The target is the bacterial peptide methionine sulfoxide reductase MsrB: MSQEYRRSPEAVSRLSPEQHRVTQEAGTEPAFDNAYWDNEEPGIYVDIVSGEPLFASVDKYDSGTGWPTFTRPIEPENVVEVPDSSLGIVRTEVRSAHGNSHLGHVFDDGPPETGGLRYCMNSAALRFVPRDDLEHEGYGEYRDVFERPQGRPRR

The starting design is a 92-residue minibinder: RRRKMSKKQKKFIIEALEELKEAFEEEKKEDPNPAWEKLIELIEEIIEKIENGDRKDLKKLLDRLLELVEGVDEKDYIYQAVDIYDMIIPLL

The predicted pose of the binder on its target:
């Protein structure tokens, strides 16, 4: 276990109003007007609250929805999937396990070649760590995701 | 707290609505179920309100879209409608 991640009051207090609305109040940010919907830089996405790693650029794809979208989490134990019936239909909400942030929803209409999942996330819940900054920011264990032919996550 | 719908967002939202409408038009050709025509008319009304910048009752129309599309029980259409809902609601 290389690092313990948790939700701290200090981290929550530093959130912008939009980050707070999304992560703490389960809000949805505007499509096509958010930090990462079109980000194609190599790196990982961590919880804006806890810093826990959630997704990698190698799993990101263009879903046409205007939100950053991934085929799977880089660390499955860092995401929690719960039923959400707030719209009168049932969706699957995705939350961070340690930061307890609302991240977005997962759907089963994703690319069949990667297992059929579409993790549709809010940029406001995420912080992007570029590949070149991984070691400096304490995420050096994720460098090998970009050095392997398939970009496989650890574990 | 009122968000402005940018020209770019408006364009993408209308394109998503038109795509869903076209799918319903194809279903209507092969299935006599009257639900398809109701869904098409609803989407046309939503597009008209968005084009005119008319926010009145737009949430009601979106809620009804989700209700009607659930009734045709096609997962992909449900997901498309939910995505459209989420594209519009934060801008109201």
């Amino acid at each position: 276990m290389s690092q313990e991640y948790r939700r701290s009051p200090e981290a929550v207090s530093r959130l912008s109003p939009e980050q707070h609305r999304v992560t703490q109040e389960a809000g949805t940010e505007p499509a096509f007007d958010n930090a990462y919907w079109d980000n194609e830089e190599p790196g990982i996405y961590v919880d804006i609250v806890s810093g826990e790693p959630l997704f990698a650029s190698v799993d990101k794809y263009d879903s046409g929805t205007g939100w950053p979208t991934f085929t799977r989490p880089i660390e499955p134990e860092n995401v929690v999937e719960v039923p959400d019936s707030s719209l009168g239909i049932v969706r699957t909400e995705v939350r961070s396990a340690h930061g307890n942030s609302h991240l977005g929803h997962v759907f089963d209409d994703g690319p069949p070649e990667t297992g059929g999942l579409r993790y549709c996330m809010n940029s406001a819940a995420l912080r992007f760590v570029p590949r070149d900054d991984l070691e400096h920011e304490g995420y050096g264990e994720y460098r090998d995701v970009f050095e392997r032919p398939q970009g496989r996550p650890r574990r | 707290r009122r968000r402005k719908m940018s020209k770019k967002q408006k364009k993408f939202i209308i394109e998503a609505l038109e795509e869903l409408k076209e799918a319903f038009e194809e279903e209507k050709k092969e299935d006599p179920n009257p639900a398809w025509e109701k869904l098409i008319e609803l989407i046309e009304e939503i597009i008209e309100k968005i084009e005119n910048g008319d926010r009145k009752d737009l949430k009601k129309l979106l809620d009804r879209l989700l209700e009607l599309v659930e009734g045709v029980d096609e997962k992909d259409y449900i997901y498309q409608a939910v995505d459209i809902y989420d594209m519009i609601i934060p801008l109201l």

The site on MsrB is mostly loops. It offers hydrophobic surfaces at P30, F32, W67, L87, I89 and F107, interspersed with charged residues such as E18, R91, D108 and R118. The binder meets it mainly with helix 4, helped by helices 1 and 3 and the N-terminal loop.

All structures and binding outcomes here are computed rather than measured. Each candidate is made from, and compared with, the best design so far, called the incumbent. Mutations always refer to the binder.

## Candidate 1: Q9A

Problem: How would Q9A change the binder's engagement with the target?

Solution: It greatly weakens predicted engagement, so the starting design stays. In helix 1, binder Q9 hydrogen-bonds to the backbone of target A31. An alanine side chain cannot do this, and the mutant cannot be placed reliably on the target, which suggests that the bond helps position the binder.

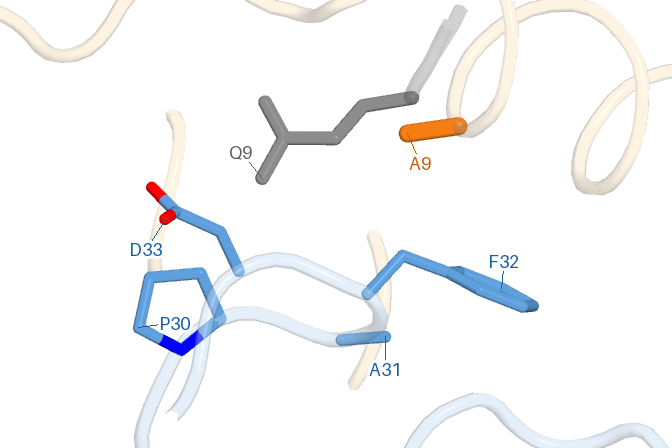
Q9A, with the old side chain in gray, the new one in orange and target P30, A31, F32 and D33 in blue. The close-ups each come from a single predicted structure, whose polar contacts are dashed; the discussion ignores those that don't recur across predictions.

## Candidate 2: D76R

Problem: Compared with the incumbent, does the D76R version have improved binding?

Solution: Yes, predicted binding improves, and D76R is kept. Neither residue at this helix 4 position makes a lasting target contact. Elsewhere, binder M87 gains packing against target A31 and F32, while binder L66 replaces E70 and V82 against target I89. The contacts give no direct explanation, though a positive charge may suit the acidic target loop carrying D109.

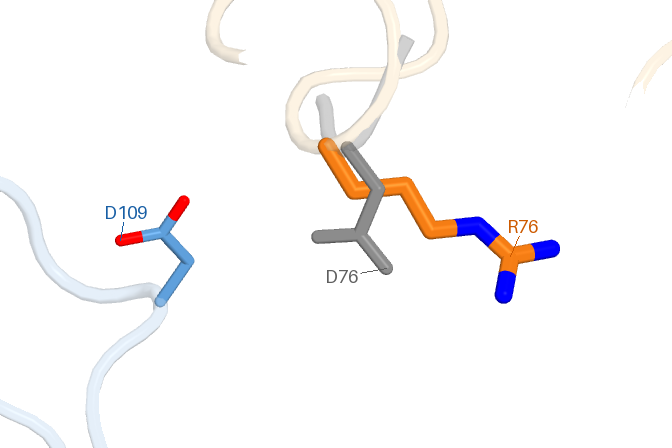
D76R, shown with target D109.

## Candidate 3: V82I+D86E

Problem: Does V82I+D86E improve or worsen binding to the target?

Solution: It improves modelled binding, and both helix 4 mutations join the incumbent. Binder I82 rests against target R91, as valine does, but offers more hydrophobic surface. Binder E86 keeps aspartate's salt bridge to target R91 and its contact with W67, and turns packing against target T28 into a hydrogen bond. This comparison alone cannot divide the credit.

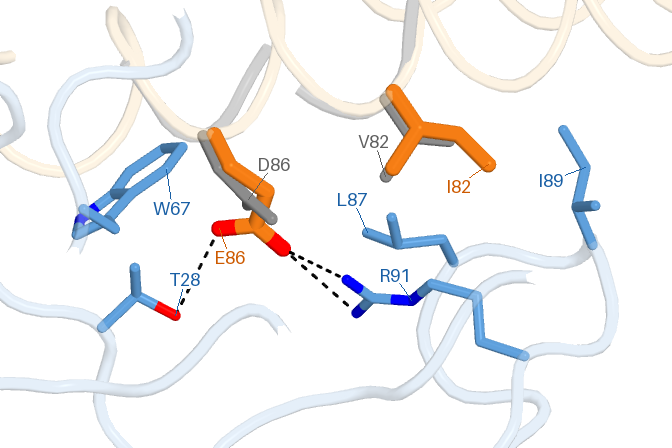
V82I+D86E, with target T28, W67, L87, I89 and R91.

## Candidate 4: R3Y

Problem: Would the R3Y variant be a stronger or a weaker binder?

Solution: Neither; it is predicted to be about equivalent, and the incumbent stays. In the N-terminal loop, binder R3 forms a salt bridge with target E18 and touches P30, but also lies near the positive target R21. Tyrosine finds no stable contact here, and binder L91 leaves target P30. Relief of charge repulsion may offset these losses.

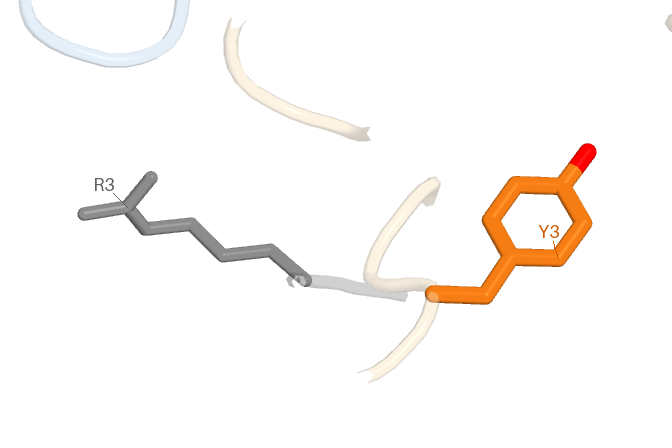
R3Y, with the old binder laid onto the new pose and no target residue close enough to draw.

## Candidate 5: Y79N

Problem: Does Y79N leave binding intact?

Solution: No, it impairs predicted binding and is dropped. Binder Y79, in helix 4, lies against target F107, D108 and D109 and hydrogen-bonds to D108. Asparagine still touches target F107 and D109, and its hydrogen bond shifts to D109. The small amide probably covers this patch less well than an aromatic ring.

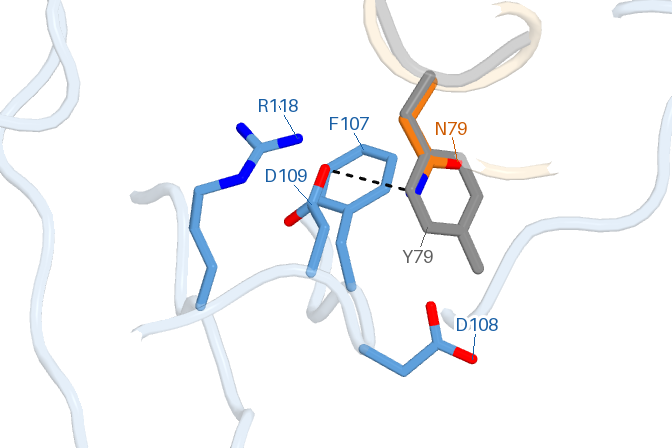
Y79N, with target F107, D108, D109 and R118.

## Candidate 6: E86D

Problem: How would E86D change engagement with the target?

Solution: It leaves computed engagement about unchanged, and E86 stays. Aspartate gives up the hydrogen bond to target T28 but retains the contact with W67 and the salt bridge to R91. That hydrogen bond therefore seems dispensable, and V82I becomes the likelier source of the gain in candidate 3.

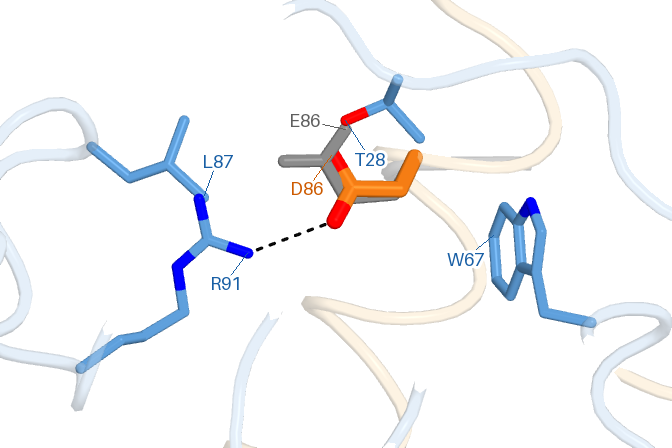
E86D, with target T28, W67, L87 and R91.

## Candidate 7: E86R

Problem: Does the E86R version bind better than the incumbent?

Solution: No, predicted binding declines sharply, and the mutation is discarded. Arginine still hydrogen-bonds to target T28 and touches W67, but it puts a positive charge beside target R91 in place of a salt bridge. Binder L91 also loses target P30. Turning attraction into repulsion is the likely main cost.

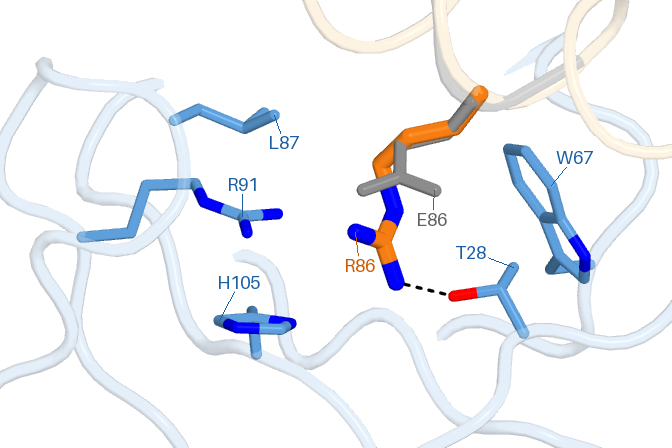
E86R, with target T28, W67, L87, R91 and H105.

## Candidate 8: E37Q

Problem: Does E37Q improve or worsen binding?

Solution: Neither; it looks neutral in the prediction and is not adopted. Binder position 37 lies in helix 2, where neither glutamate nor glutamine engages the target consistently. Removing this charge away from the interface appears to matter little.

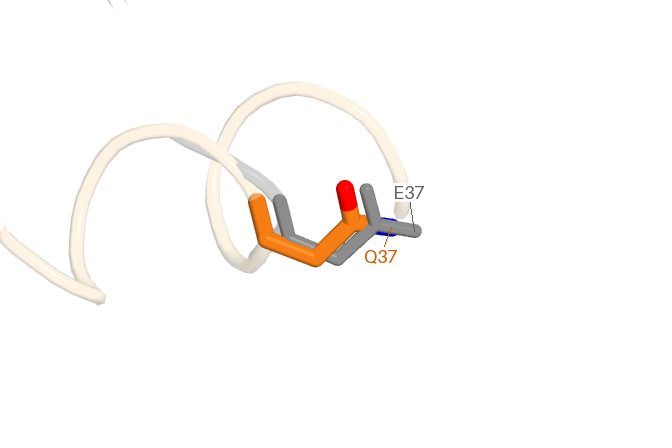
E37Q, with no target residue near enough to draw.

## Candidate 9: E86Y

Problem: Would E86Y make a stronger or a weaker binder?

Solution: Weaker, the prediction suggests, so E86 remains. Tyrosine lies against target T28, W67, L87 and R91 and hydrogen-bonds to R91, but cannot form the salt bridge. Some packing against target P30, I89 and D108 is also lost elsewhere. The ring's broader contact apparently does not make up for the missing charge.

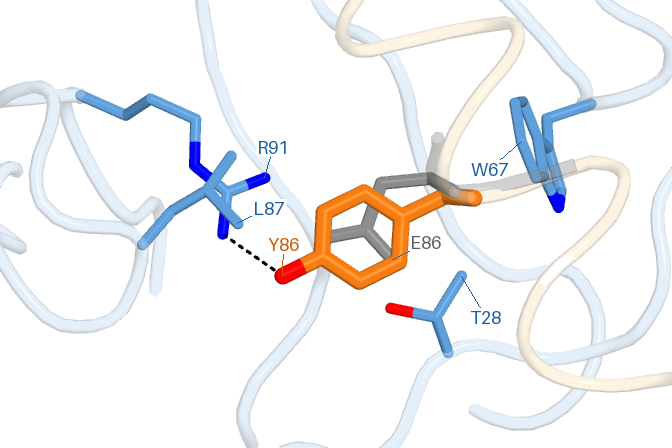
E86Y, with target T28, W67, L87 and R91.

## Candidate 10: D83K+L91Q

Problem: Does D83K+L91Q leave binding intact?

Solution: No, it severely impairs predicted binding, and neither mutation is kept. In the incumbent's helix 4, D83 forms a salt bridge with target R118 and L91 touches target P30. The double mutant has no dependable bound arrangement to inspect. Lysine may repel target R118, and glutamine may be too polar for target P30, but their effects cannot be separated.

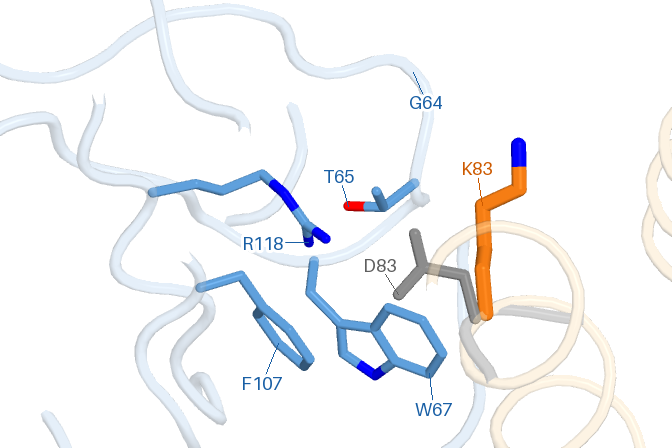
D83K, with target G64, T65, W67, F107 and R118.

## Candidate 11: I82G+E86F

Problem: How would I82G+E86F change the binder's engagement?

Solution: It greatly weakens modelled engagement, and the incumbent stands. Glycine loses isoleucine's contact with target R91 and may also loosen helix 4. Phenylalanine touches target T28, W67, L87 and R91 but offers no salt bridge. The pair removes two kinds of support for target R91, and either loss could contribute.

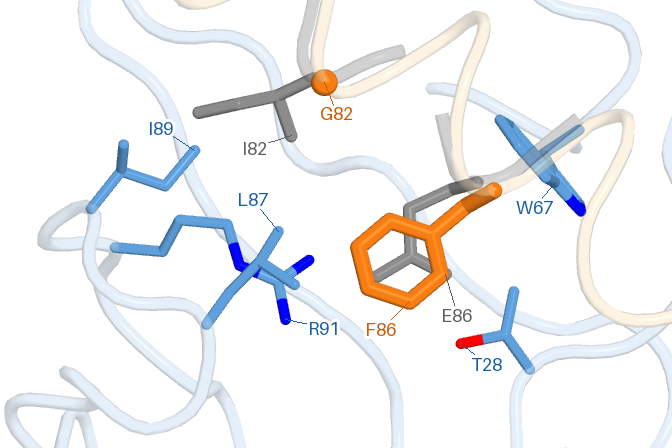
I82G+E86F, with target T28, W67, L87, I89 and R91.

## Candidate 12: L66Y+E70Q

Problem: Compared with the incumbent, does L66Y+E70Q improve binding?

Solution: No, computed binding declines, and the pair is dropped. Binder L66 and E70, in helix 3, both rest against target I89. Tyrosine instead lies against target L87 and hydrogen-bonds to its backbone, while glutamine only grazes I89. Binder I78 loses target I89 too, so poorer coverage of that hydrophobic side chain may explain the decline.

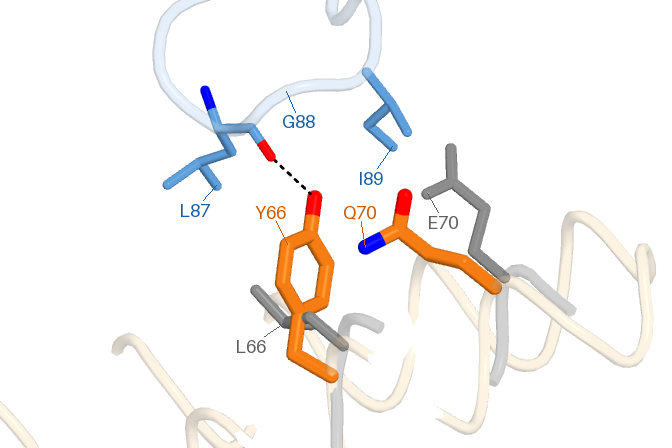
L66Y+E70Q, with target L87, G88 and I89.

## Candidate 13: K8V+I78R

Problem: Does K8V+I78R improve or worsen binding?

Solution: It worsens predicted binding and is not kept. In helix 1, binder K8 brushes target F32 and W37, whereas valine holds no contact. In helix 4, arginine still meets target I89, as isoleucine does. A charged side chain may suit that hydrophobic partner less well, but the contacts do not settle which mutation is responsible.

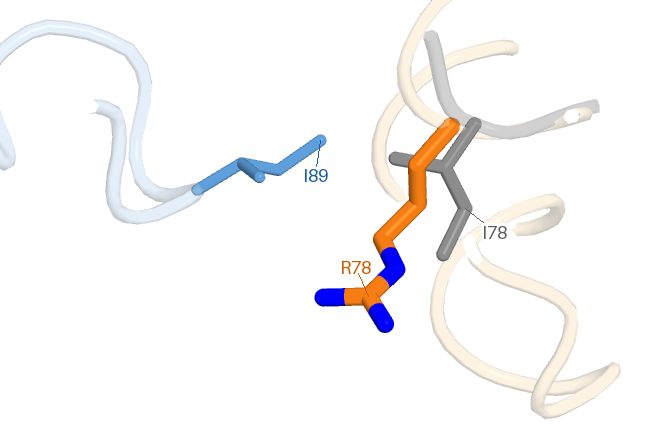
I78R, shown with target I89.

## Candidate 14: L66Y+E86L

Problem: Would the L66Y+E86L variant be a stronger or a weaker binder?

Solution: Much weaker, by prediction, so the incumbent stays. Binder Y66 keeps contact with target I89 this time, although binder E70 and I78 lose it. Binder L86 touches target W67 and L87 but forfeits the salt bridge to R91 and the hydrogen bond to T28. This fits a need for an acid at binder position 86, though the bulky tyrosine may add to the cost.

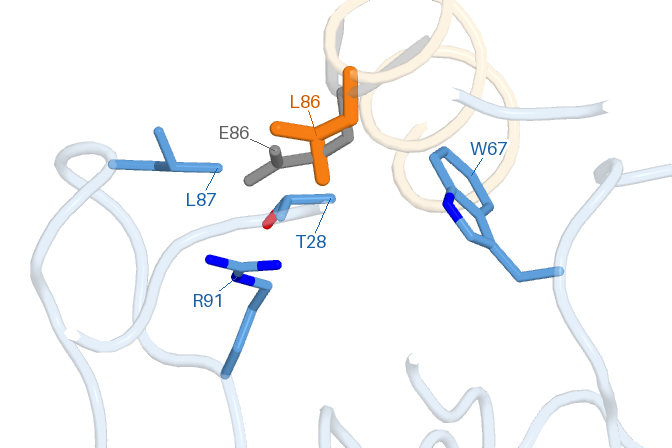
E86L, with target T28, W67, L87 and R91.

## Candidate 15: K75N

Problem: Does K75N leave binding intact?

Solution: No, it badly impairs modelled binding, and K75 is retained. This helix 4 lysine lies against target D108 and forms a salt bridge with it. The shorter, neutral asparagine makes no lasting target contact, and binder Y79 also loses its packing against target D108. The charge pair probably anchors this end of the helix.

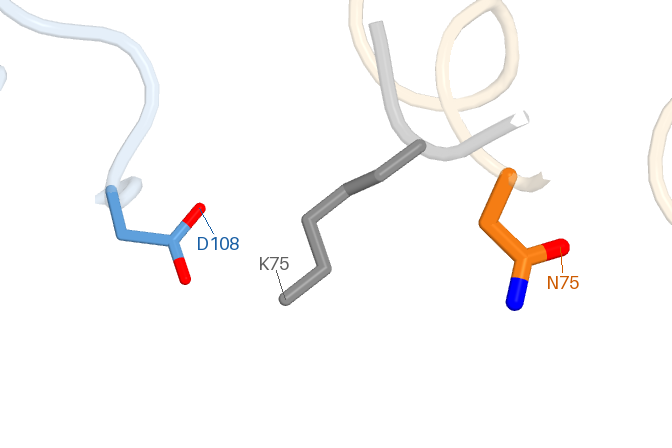
K75N, shown with target D108.

## Candidate 16: R3Y+P90I

Problem: How would R3Y+P90I change engagement with the target?

Solution: It strengthens predicted engagement, and both mutations are carried forward. In helix 4, binder P90 touches target T28, whereas isoleucine lies against target E29 and P30. Binder Y3 replaces arginine's salt bridge with hydrogen bonds to target E18 and R21, still touching P30. The gain comes despite binder E86 losing its bond to target T28 and binder L91 leaving target P30. Since R3Y alone is neutral, P90I appears necessary, either through its own packing or by helping the tyrosine settle.

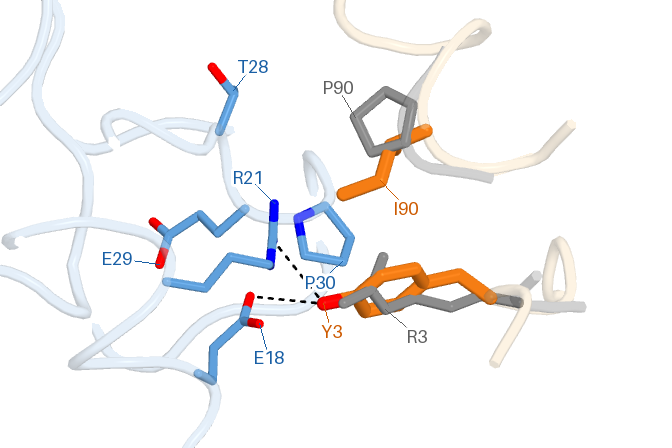
R3Y+P90I, with target E18, R21, T28, E29 and P30.

## Candidate 17: D83E

Problem: Does the D83E version bind better than the incumbent?

Solution: No, predicted binding declines, so D83 stays. Both acids touch target T65 from helix 4, but only aspartate forms the salt bridge with target R118. As the charge is unchanged, glutamate's extra methylene probably carries the carboxylate out of position.

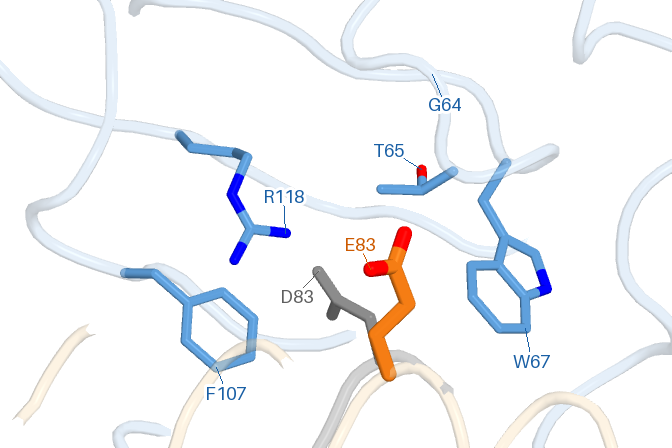
D83E, with target G64, T65, W67, F107 and R118.

## Candidate 18: F12H+G53K

Problem: Does F12H+G53K improve or worsen binding?

Solution: Neither; the computed effect looks neutral, and the incumbent stays. In helix 1, binder F12 lies against target F32 and W37, while histidine keeps only F32. Binder position 53, in a loop, has no consistent target contact before or after. A smaller, more polar ring seems tolerable at binder position 12, at least in this pairing.

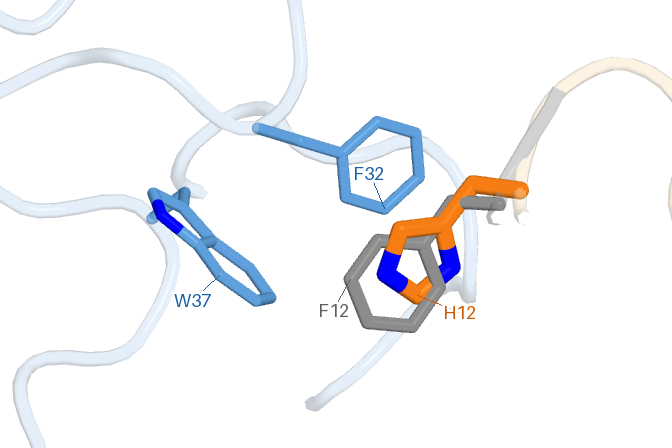
F12H, with target F32 and W37.

## What MsrB wants from a binder

The best design is candidate 16, which carries R3Y+D76R+V82I+D86E+P90I: RRYKMSKKQKKFIIEALEELKEAFEEEKKEDPNPAWEKLIELIEEIIEKIENGDRKDLKKLLDRLLELVEGVDEKRYIYQAIDIYEMIIILL

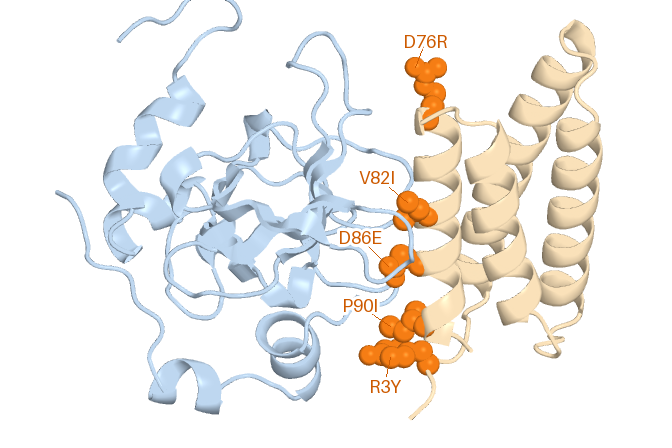
The whole final complex, with the target in pale blue, the binder in pale orange and side chains that differ from the start as orange spheres.

This design is predicted to bind far better than the start, and its interface is modelled with confidence. The predictions favor a helix 4 that complements the target's charges: lysine at 75 for target D108, aspartate at 83 for target R118, and either acid at 86 for target R91. They also favor arginine over aspartate at binder position 76, despite its lack of a direct partner.

Around those charges, the favored binder has glutamine at 9 for the backbone of target A31, tyrosine at 79 across target F107 and D109, and isoleucine at 82 against target I89 and R91. Binder L66, E70 and I78 also cover target I89, though they are tested only in double mutants. Binder Y3 and I90 are favored together around target P30.

The predictions argue against replacing the acid at binder position 86 with a positive or uncharged side chain, lengthening the acid at 83, or shortening the side chains at 9, 75 and 79. Extra packing is not expected to make up for a lost salt bridge to target R91.